# Designing a minibinder against a phage head closure protein

The target is a phage head closure protein from Bacteroidaceae.

Target sequence: MQAGLLRDWVEIQQETVERDQLGGETRKWETILRTRARIQDKSGDLKEENREAVFTAIKNVSIRYRPGITRNMRLAWGGENYRILSIDRNRKNMSWDIKCELINE

Starting binder sequence: SKEKERRFLRTLEDIIGNSKELVEFIRFYRKAVASGSSEEEIDELAIQVLRVMADLRNEFAELERIANQ

Co-folded model of the target and the binder:
């Protein structure tokens, strides 16, 4: 039933800034699209001796190309939020290839 | 069975999601044509429309298979 490699639904979110009545700014993330994605874990092997065994969850995410996807957005998947580290257009696969990192809030 | 019901609901959710994506890609395609985007961009968006349509076709077939079990 799933289309080949695109097996998960992800949300792409954009930050909006709202001013409250006291002049303060409130940041809010709004979902601008839901799309199918291929998600691959890129748990790092620790490269060197002094690194702690703290894993930052890195995901490689591929979505179908469409205009309007930018680095200031973020991904939501599996109840977690991910900061975009890079976005590359893969013209052969007609996709955006996104590297992202779990946000520990 | 509960497993059959779960598969049916999951397929419906996929259909809902892909239907929304289909509308989105059709709108991107129409905008690209109207604004005179490159032939490569227009062709790529047309292919994405067709890919989402293929996903929906497969999901409709899966729904029918589950209903006939």
């Amino acid at each position: 039933m799933q289309a080949g490699l695109l097996r998960d639904w992800v949300e792409i979110q954009q930050e909006t800034v709202e001013r409250d009545q006291l002049g303060g700014e409130t940041r809010k993330w709004e979902t601008i699209l839901r799309t199918r994605a291929r998600i691959q874990d890129k748990s790092g092997d620790l490269k060197e001796e002094n690194r702690e065994a703290v894993f930052t969850a890195i995901k490689n995410v591929s979505i179908r190309y469409r205009p309007g996807i930018t680095r200031n957005m973020r991904l939501a998947w599996g109840g977690e939020n991910y900061r975009i580290l890079s976005i590359d257009r893969n013209r052969k696969n007609m996709s955006w290839d996104i590297k992202c990192e779990l946000i520990n809030e | 069975s509960k497993e059959k019901e779960r598969r049916f609901l999951r397929t419906l959710e996929d259909i809902i999601g892909n239907s929304k994506e289909l509308v989105e890609f059709i709108r991107f395609y129409r905008k690209a044509v109207a604004s005179g985007s490159s032939e490569e961009e227009i062709d790529e968006l047309a292919i994405q429309v067709l890919r989402v349509m293929a996903d929906l076709r497969n999901e409709f077939a899966e729904l029918e298979r589950i209903a006939n079990q």

Every structure here is a computed model of the complex, and every binding outcome is a prediction drawn from such models, not a measurement.

## 1. F25W/V52I/E59R

Problem: In the starting binder, the first parent, F25 lies against target R64 and R66, V52 touches target R64, and E59 forms a salt bridge with target R36. How does F25W/V52I/E59R fare?

Solution: Predicted binding is reduced, so the parent is kept. W25 adds contacts with target L33, T35 and Y65, and I52 still touches R64. However, R59 puts a positive charge beside target R36, and binder E21 and E41 lose salt bridges. These electrostatic costs may outweigh the added packing, though no replacement is tested alone.

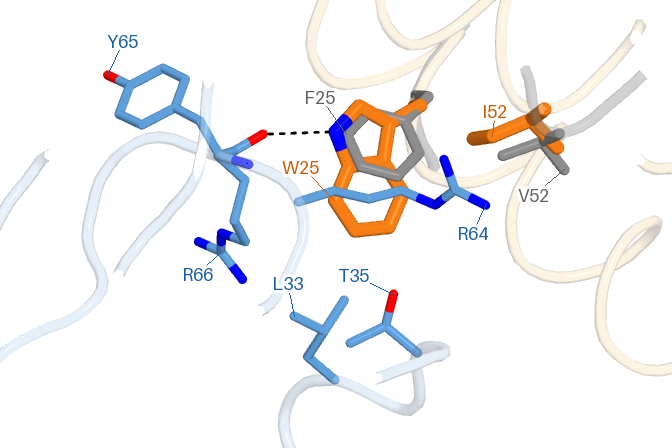
F25W and V52I near target L33, T35 and R64 to R66, with old side chains gray, new ones orange and target residues blue. These views use one predicted model apiece and draw its polar contacts as dashes; some don't hold up in repeat predictions, and the text doesn't count them.

## 2. Q48E

Problem: Binder Q48 rests on target R64 and hydrogen bonds to the backbone of target M94. What does Q48E do?

Solution: It is predicted to be strongly deleterious and is dropped. The binder cannot be placed reliably, so its contacts are unknown. Glutamate has nearly the shape of glutamine, which suggests that a charge is poorly tolerated here despite the neighboring arginine.

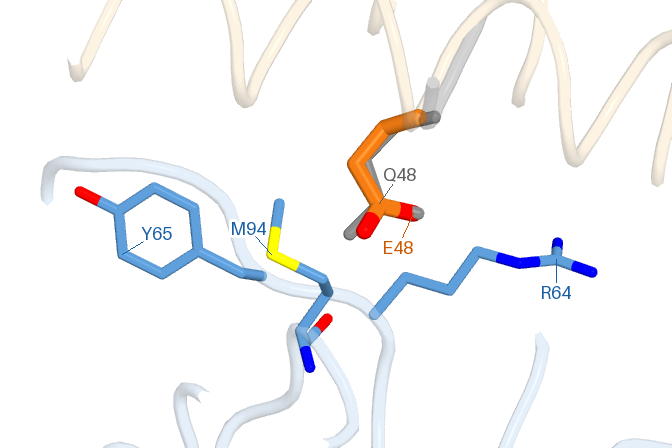
Q48E beside target R64, Y65 and M94.

## 3. D14L

Problem: On the binder's first helix, D14 hydrogen bonds to target W9 and pairs with target R36. What follows from D14L?

Solution: The variant is predicted to bind far worse, and the parent stays. No dependable model of the complex emerges. Leucine can form neither of aspartate's polar interactions, which probably accounts for the loss.

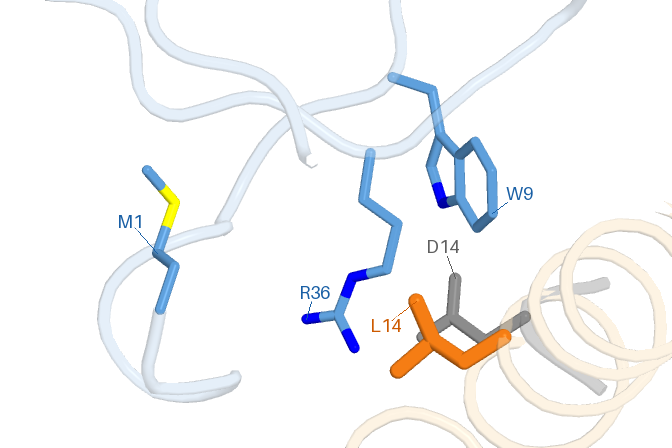
D14L with target M1, W9 and R36.

## 4. E21R/E44D/Q48H

Problem: Binder E21 touches target W9, hydrogen bonds to T35 and pairs with R66. Binder E44 contacts target Y65, M94 and R89, while binder Q48 meets target R64 and M94. How does E21R/E44D/Q48H compare?

Solution: It underperforms badly in silico and is discarded, its position on the target uncertain. Reversing the charge of E21 near target arginines is a plausible cause, but the other replacements may contribute.

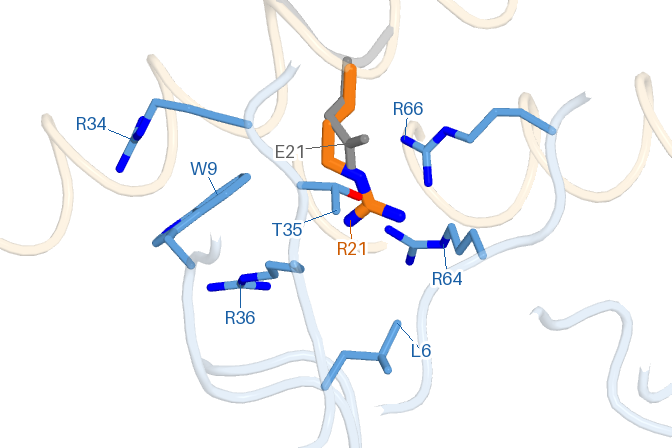
E21R, laid onto the parent's pose, near target W9, T35, R36, R64 and R66.

## 5. E21N

Problem: Binder E21 engages target W9, T35 and R66. What happens with the shorter, uncharged side chain of E21N?

Solution: Predicted binding is reduced, and E21 is retained. N21 trades those contacts for a hydrogen bond to the backbone of target R34, and binder F25 loses touch with target R64. Asparagine appears to lack the reach and charge this site favors.

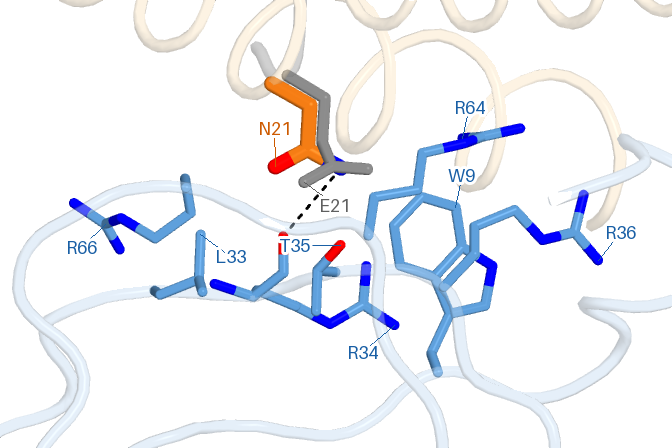
E21N among target W9, R34, T35, R64 and R66.

## 6. D55E

Problem: On the binder's second helix, D55 touches target A3 and forms salt bridges with target R36 and R64. What is the effect of D55E?

Solution: It is predicted to be about neutral and is not adopted. E55 leaves target A3 but keeps both salt bridges, so charge may matter more than length here.

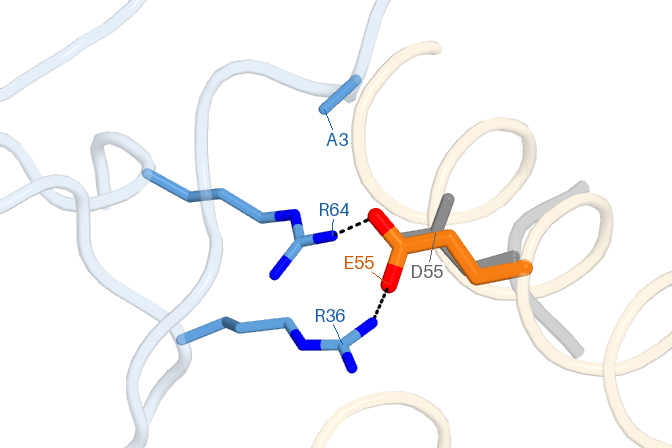
D55E with target A3, R36 and R64.

## 7. F28Y

Problem: The ring of binder F28 sits against target R66 and P67. What does F28Y do?

Solution: Predicted binding is improved, and this variant becomes the parent. Y28 touches the same residues, so the contacts do not explain the gain. Its hydroxyl may suit the polar surroundings of an arginine while the ring preserves the packing.

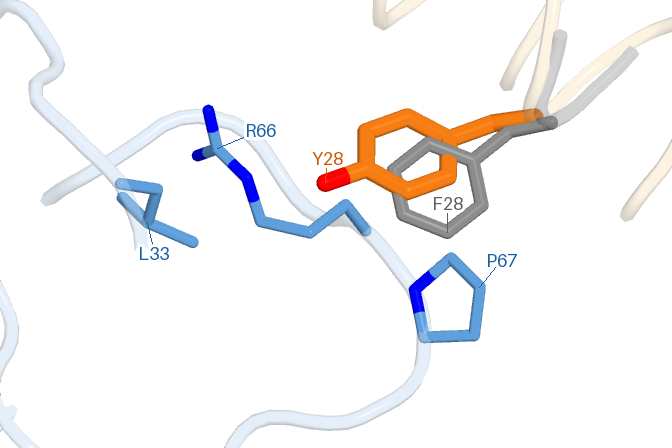
F28Y beside target L33, R66 and P67.

## 8. E21D

Problem: In the new parent, E21 contacts target W9 and T35 and pairs with target R64 and R66. How does E21D fare?

Solution: It underperforms in silico, so glutamate stays. D21 pairs with target R36 and R64 but gives up W9, T35 and R66. Binder D14 switches from target W9 and R36 to R7, and binder N18 leaves W9. The shorter acid seems to disturb how the first helix sits.

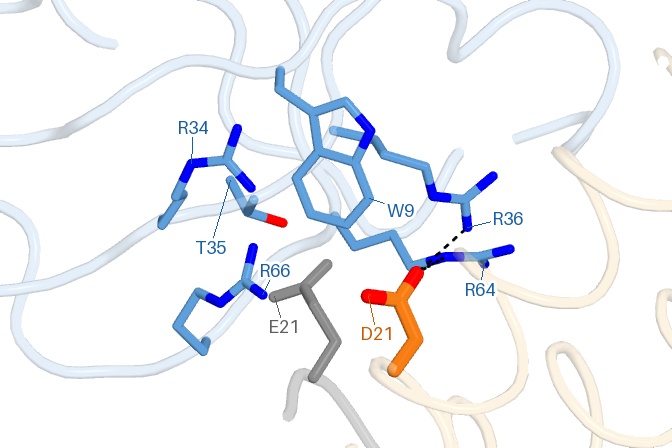
E21D among target W9, T35, R36, R64 and R66.

## 9. E21V

Problem: Binder E21 combines packing against target W9 with polar bonds to target T35, R64 and R66. What results from E21V?

Solution: Predicted binding is sharply reduced, and the parent stands. V21 keeps only the W9 contact. New contacts from binder F25, E44 and Q48 apparently cannot make up for the missing hydrogen bond and salt bridges.

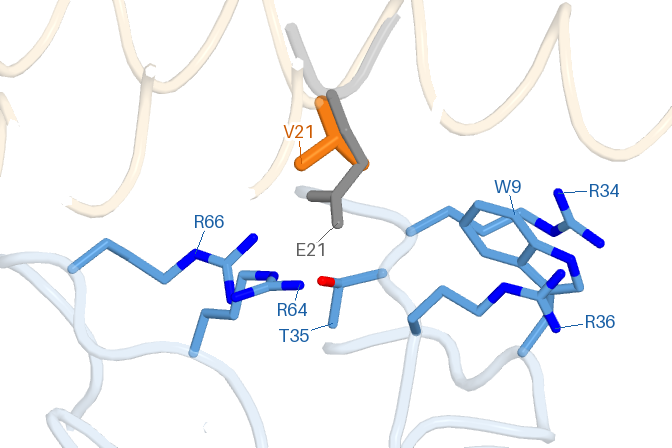
E21V near target W9, T35, R64 and R66.

## 10. E21Q/Y28K/E40D

Problem: Binder E21 pairs with target R64 and R66, Y28 lies on target R66 and P67, and E40 pairs with target R91. How does E21Q/Y28K/E40D compare?

Solution: The combination is predicted to bind far worse and is set aside. Its binding geometry is unresolved. Removing an acid and adding a lysine near target R66 could both hurt, but their effects cannot be separated here.

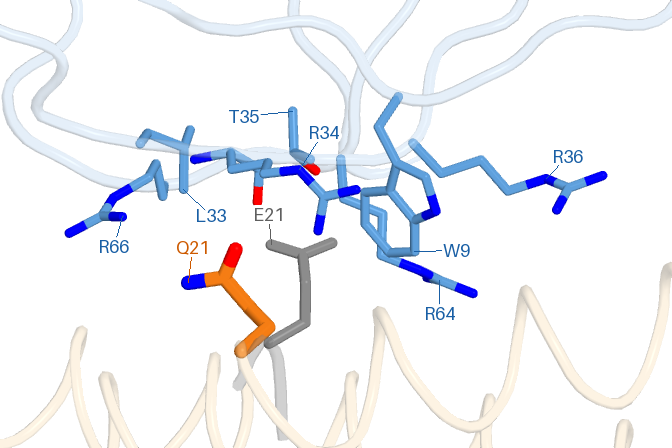
E21Q with target W9, T35, R64 and R66.

## 11. Y28L/V52L/N58D

Problem: Binder Y28 contacts target R66 and P67, V52 touches target R64, and N58 has no consistent partner. What does Y28L/V52L/N58D do?

Solution: It is predicted to be strongly deleterious, and the parent remains. Both leucines keep the old partners, and D58 stays unengaged. Binder E21 loses target W9 and R66, while binder E24 picks up R66. Altered packing may unsettle E21, though which replacement is responsible is unclear.

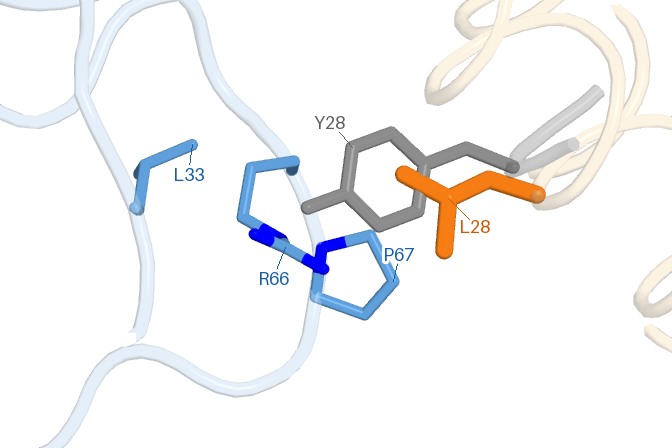
Y28L beside target L33, R66 and P67.

## 12. R10W/E41K/E44Q

Problem: Binder R10 grazes target R7, E41 hydrogen bonds to target Y65, and E44 touches target Y65 and M94 while pairing with R89. What follows from R10W/E41K/E44Q?

Solution: Predicted binding is greatly reduced, and nothing is carried forward. The modeled arrangement is too uncertain to interpret. Losing two acids and adding a lysine near target R89 and R91 probably spoils the charge match.

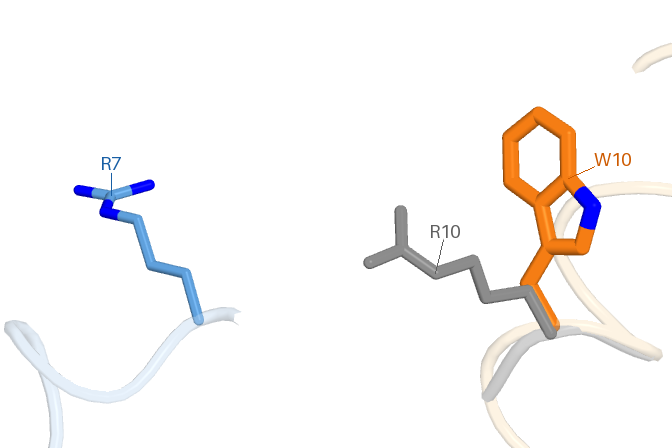
R10W, laid onto the parent's pose, beside target R7.

## 13. D55E

Problem: In the parent carrying Y28, binder D55 touches target A3 and pairs with target R64. What does D55E do in this setting?

Solution: Predicted binding is essentially unchanged, and D55 stays. E55 loses target A3 and pairs with both R36 and R64. Either acid seems to serve, and the added salt bridge brings no clear benefit.

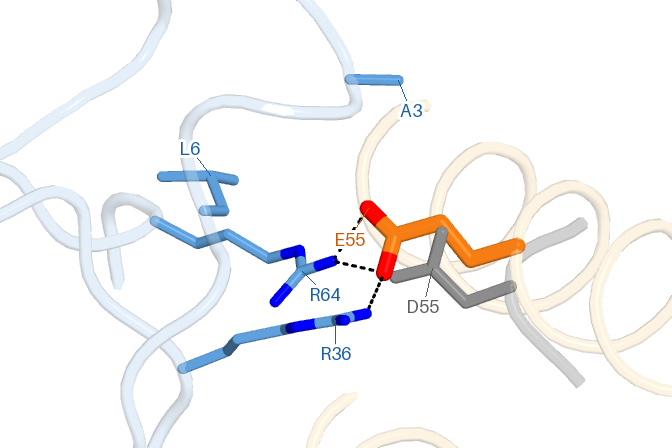
D55E near target A3, L6, R36 and R64.

## 14. Y28K

Problem: Binder Y28 rests against target R66 and P67. How does Y28K fare alone?

Solution: It underperforms severely in silico, so tyrosine is kept. No trustworthy placement is found. Lysine removes the ring and likely repels target R66, which could also suffice to explain variant 10.

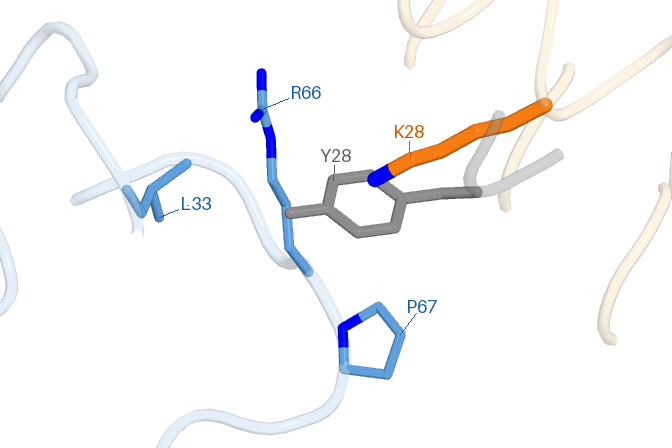
Y28K with target L33, R66 and P67.

## 15. F25L/I47T/R51L

Problem: Binder F25 lies on target R64 and R66, I47 touches target M94, and R51 contacts target M1 and hydrogen bonds to its backbone. What is the effect of F25L/I47T/R51L?

Solution: The variant is predicted to bind much worse and is dropped. Its contacts cannot be assigned with confidence. Smaller side chains at 25 and 47 may weaken packing, and L51 cannot make arginine's side-chain hydrogen bond, but no single cause is isolated.

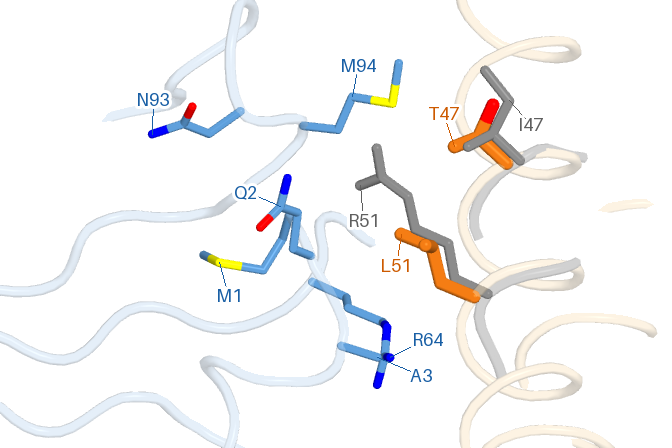
R51L and I47T, laid onto the parent's pose, near target M1, R64, N93 and M94.

## 16. Y28F/E44D/I47Y

Problem: Binder Y28 meets target R66 and P67, E44 meets target Y65, R89 and M94, and I47 also touches M94. How does Y28F/E44D/I47Y compare?

Solution: Predicted binding is reduced, leaving the parent in place. All three positions keep their partners, and D44 adds a salt bridge to target R91, but binder R51 now sits near the like-charged target R64. Undoing the favorable F28Y replacement probably contributes.

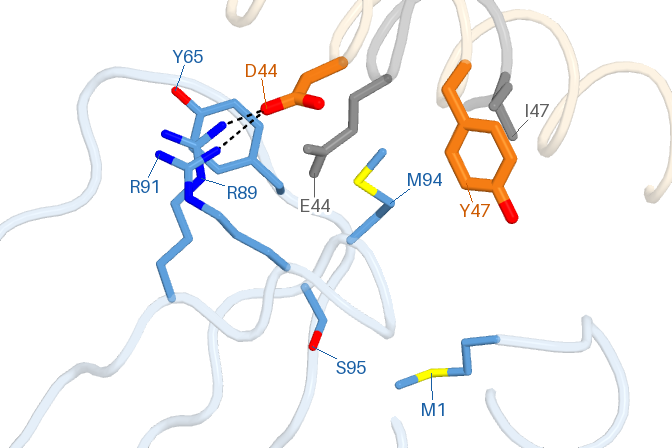
E44D and I47Y with target Y65, R89, R91 and M94.

## 17. D14H

Problem: Binder D14 makes polar bonds with target W9 and R36. What does D14H do?

Solution: It is predicted to be deleterious and is not kept. H14 only brushes target W9, and binder E59 also loses its salt bridge to target R36. Together with D14L, this suggests that the site favors a carboxylate.

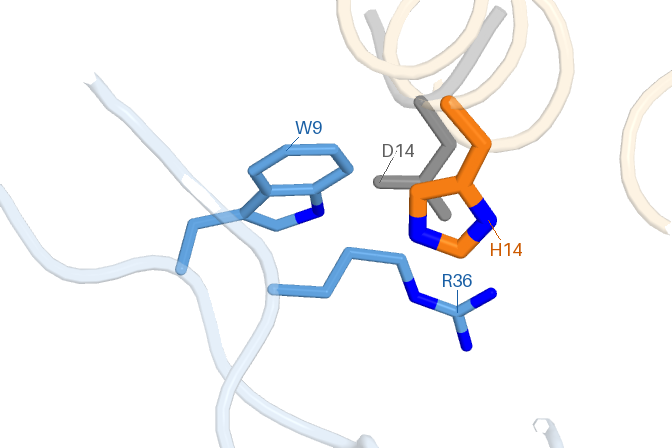
D14H beside target W9 and R36.

## 18. N18L/E24D/Q48L

Problem: Binder N18 touches target W9, E24 has no stable contact in this parent, and Q48 meets target R64 and the backbone of M94. How does N18L/E24D/Q48L fare?

Solution: It outperforms the parent in silico, and all three replacements are kept. L18 lies against target W9 and R36, L48 fits against target R64, Y65 and M94, and D24 remains unengaged. Binder F25 gains target Y65, and binder E44 pairs with target R91. Broader nonpolar packing may more than repay the lost Q48 hydrogen bond, though no replacement can take sole credit.

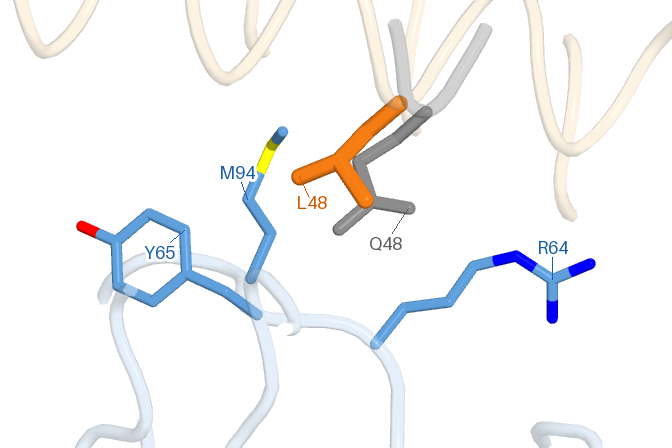
Q48L among target R64, Y65 and M94.

## What this target wants from a binder

The best design overall carries N18L/E24D/F28Y/Q48L and is predicted to bind better than the start, with a confidently modeled interface.

Final binder sequence: SKEKERRFLRTLEDIIGLSKELVDFIRYYRKAVASGSSEEEIDELAILVLRVMADLRNEFAELERIANQ

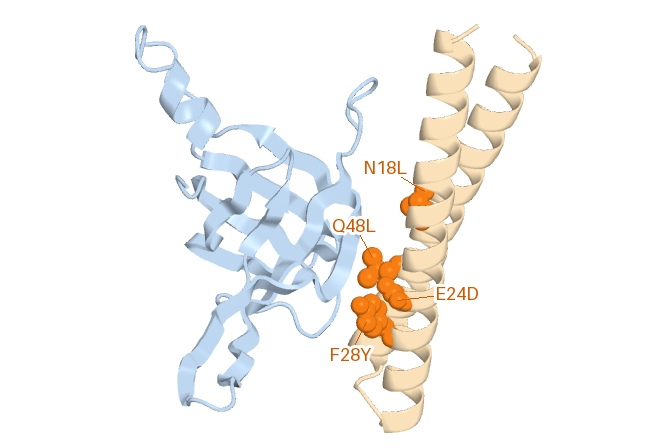
The final complex, with the target pale blue, the binder pale orange and side chains that differ from the start as orange spheres.

The predictions favor acidic side chains facing this arginine-rich surface. The clearest cases are binder D14, at target W9 and R36, and binder E21, whose length and charge both seem to matter for reaching target T35, R64 and R66. Binder E40, E41, E44 and E59 also form salt bridges, though they are only replaced in combinations. Position 55 accepts either acid.

For packing, the models favor tyrosine at binder position 28, against target R66 and P67. Leucines at 18 and 48 are favored as part of one combined variant, covering target W9 and the patch formed by R64, Y65 and M94. Binder F25, L45, I47 and V52 complete the packing around that patch.

The predictions argue against shortening E21, removing the charge at 14 or 21, putting glutamate at 48, or placing positive side chains beside the target's arginines.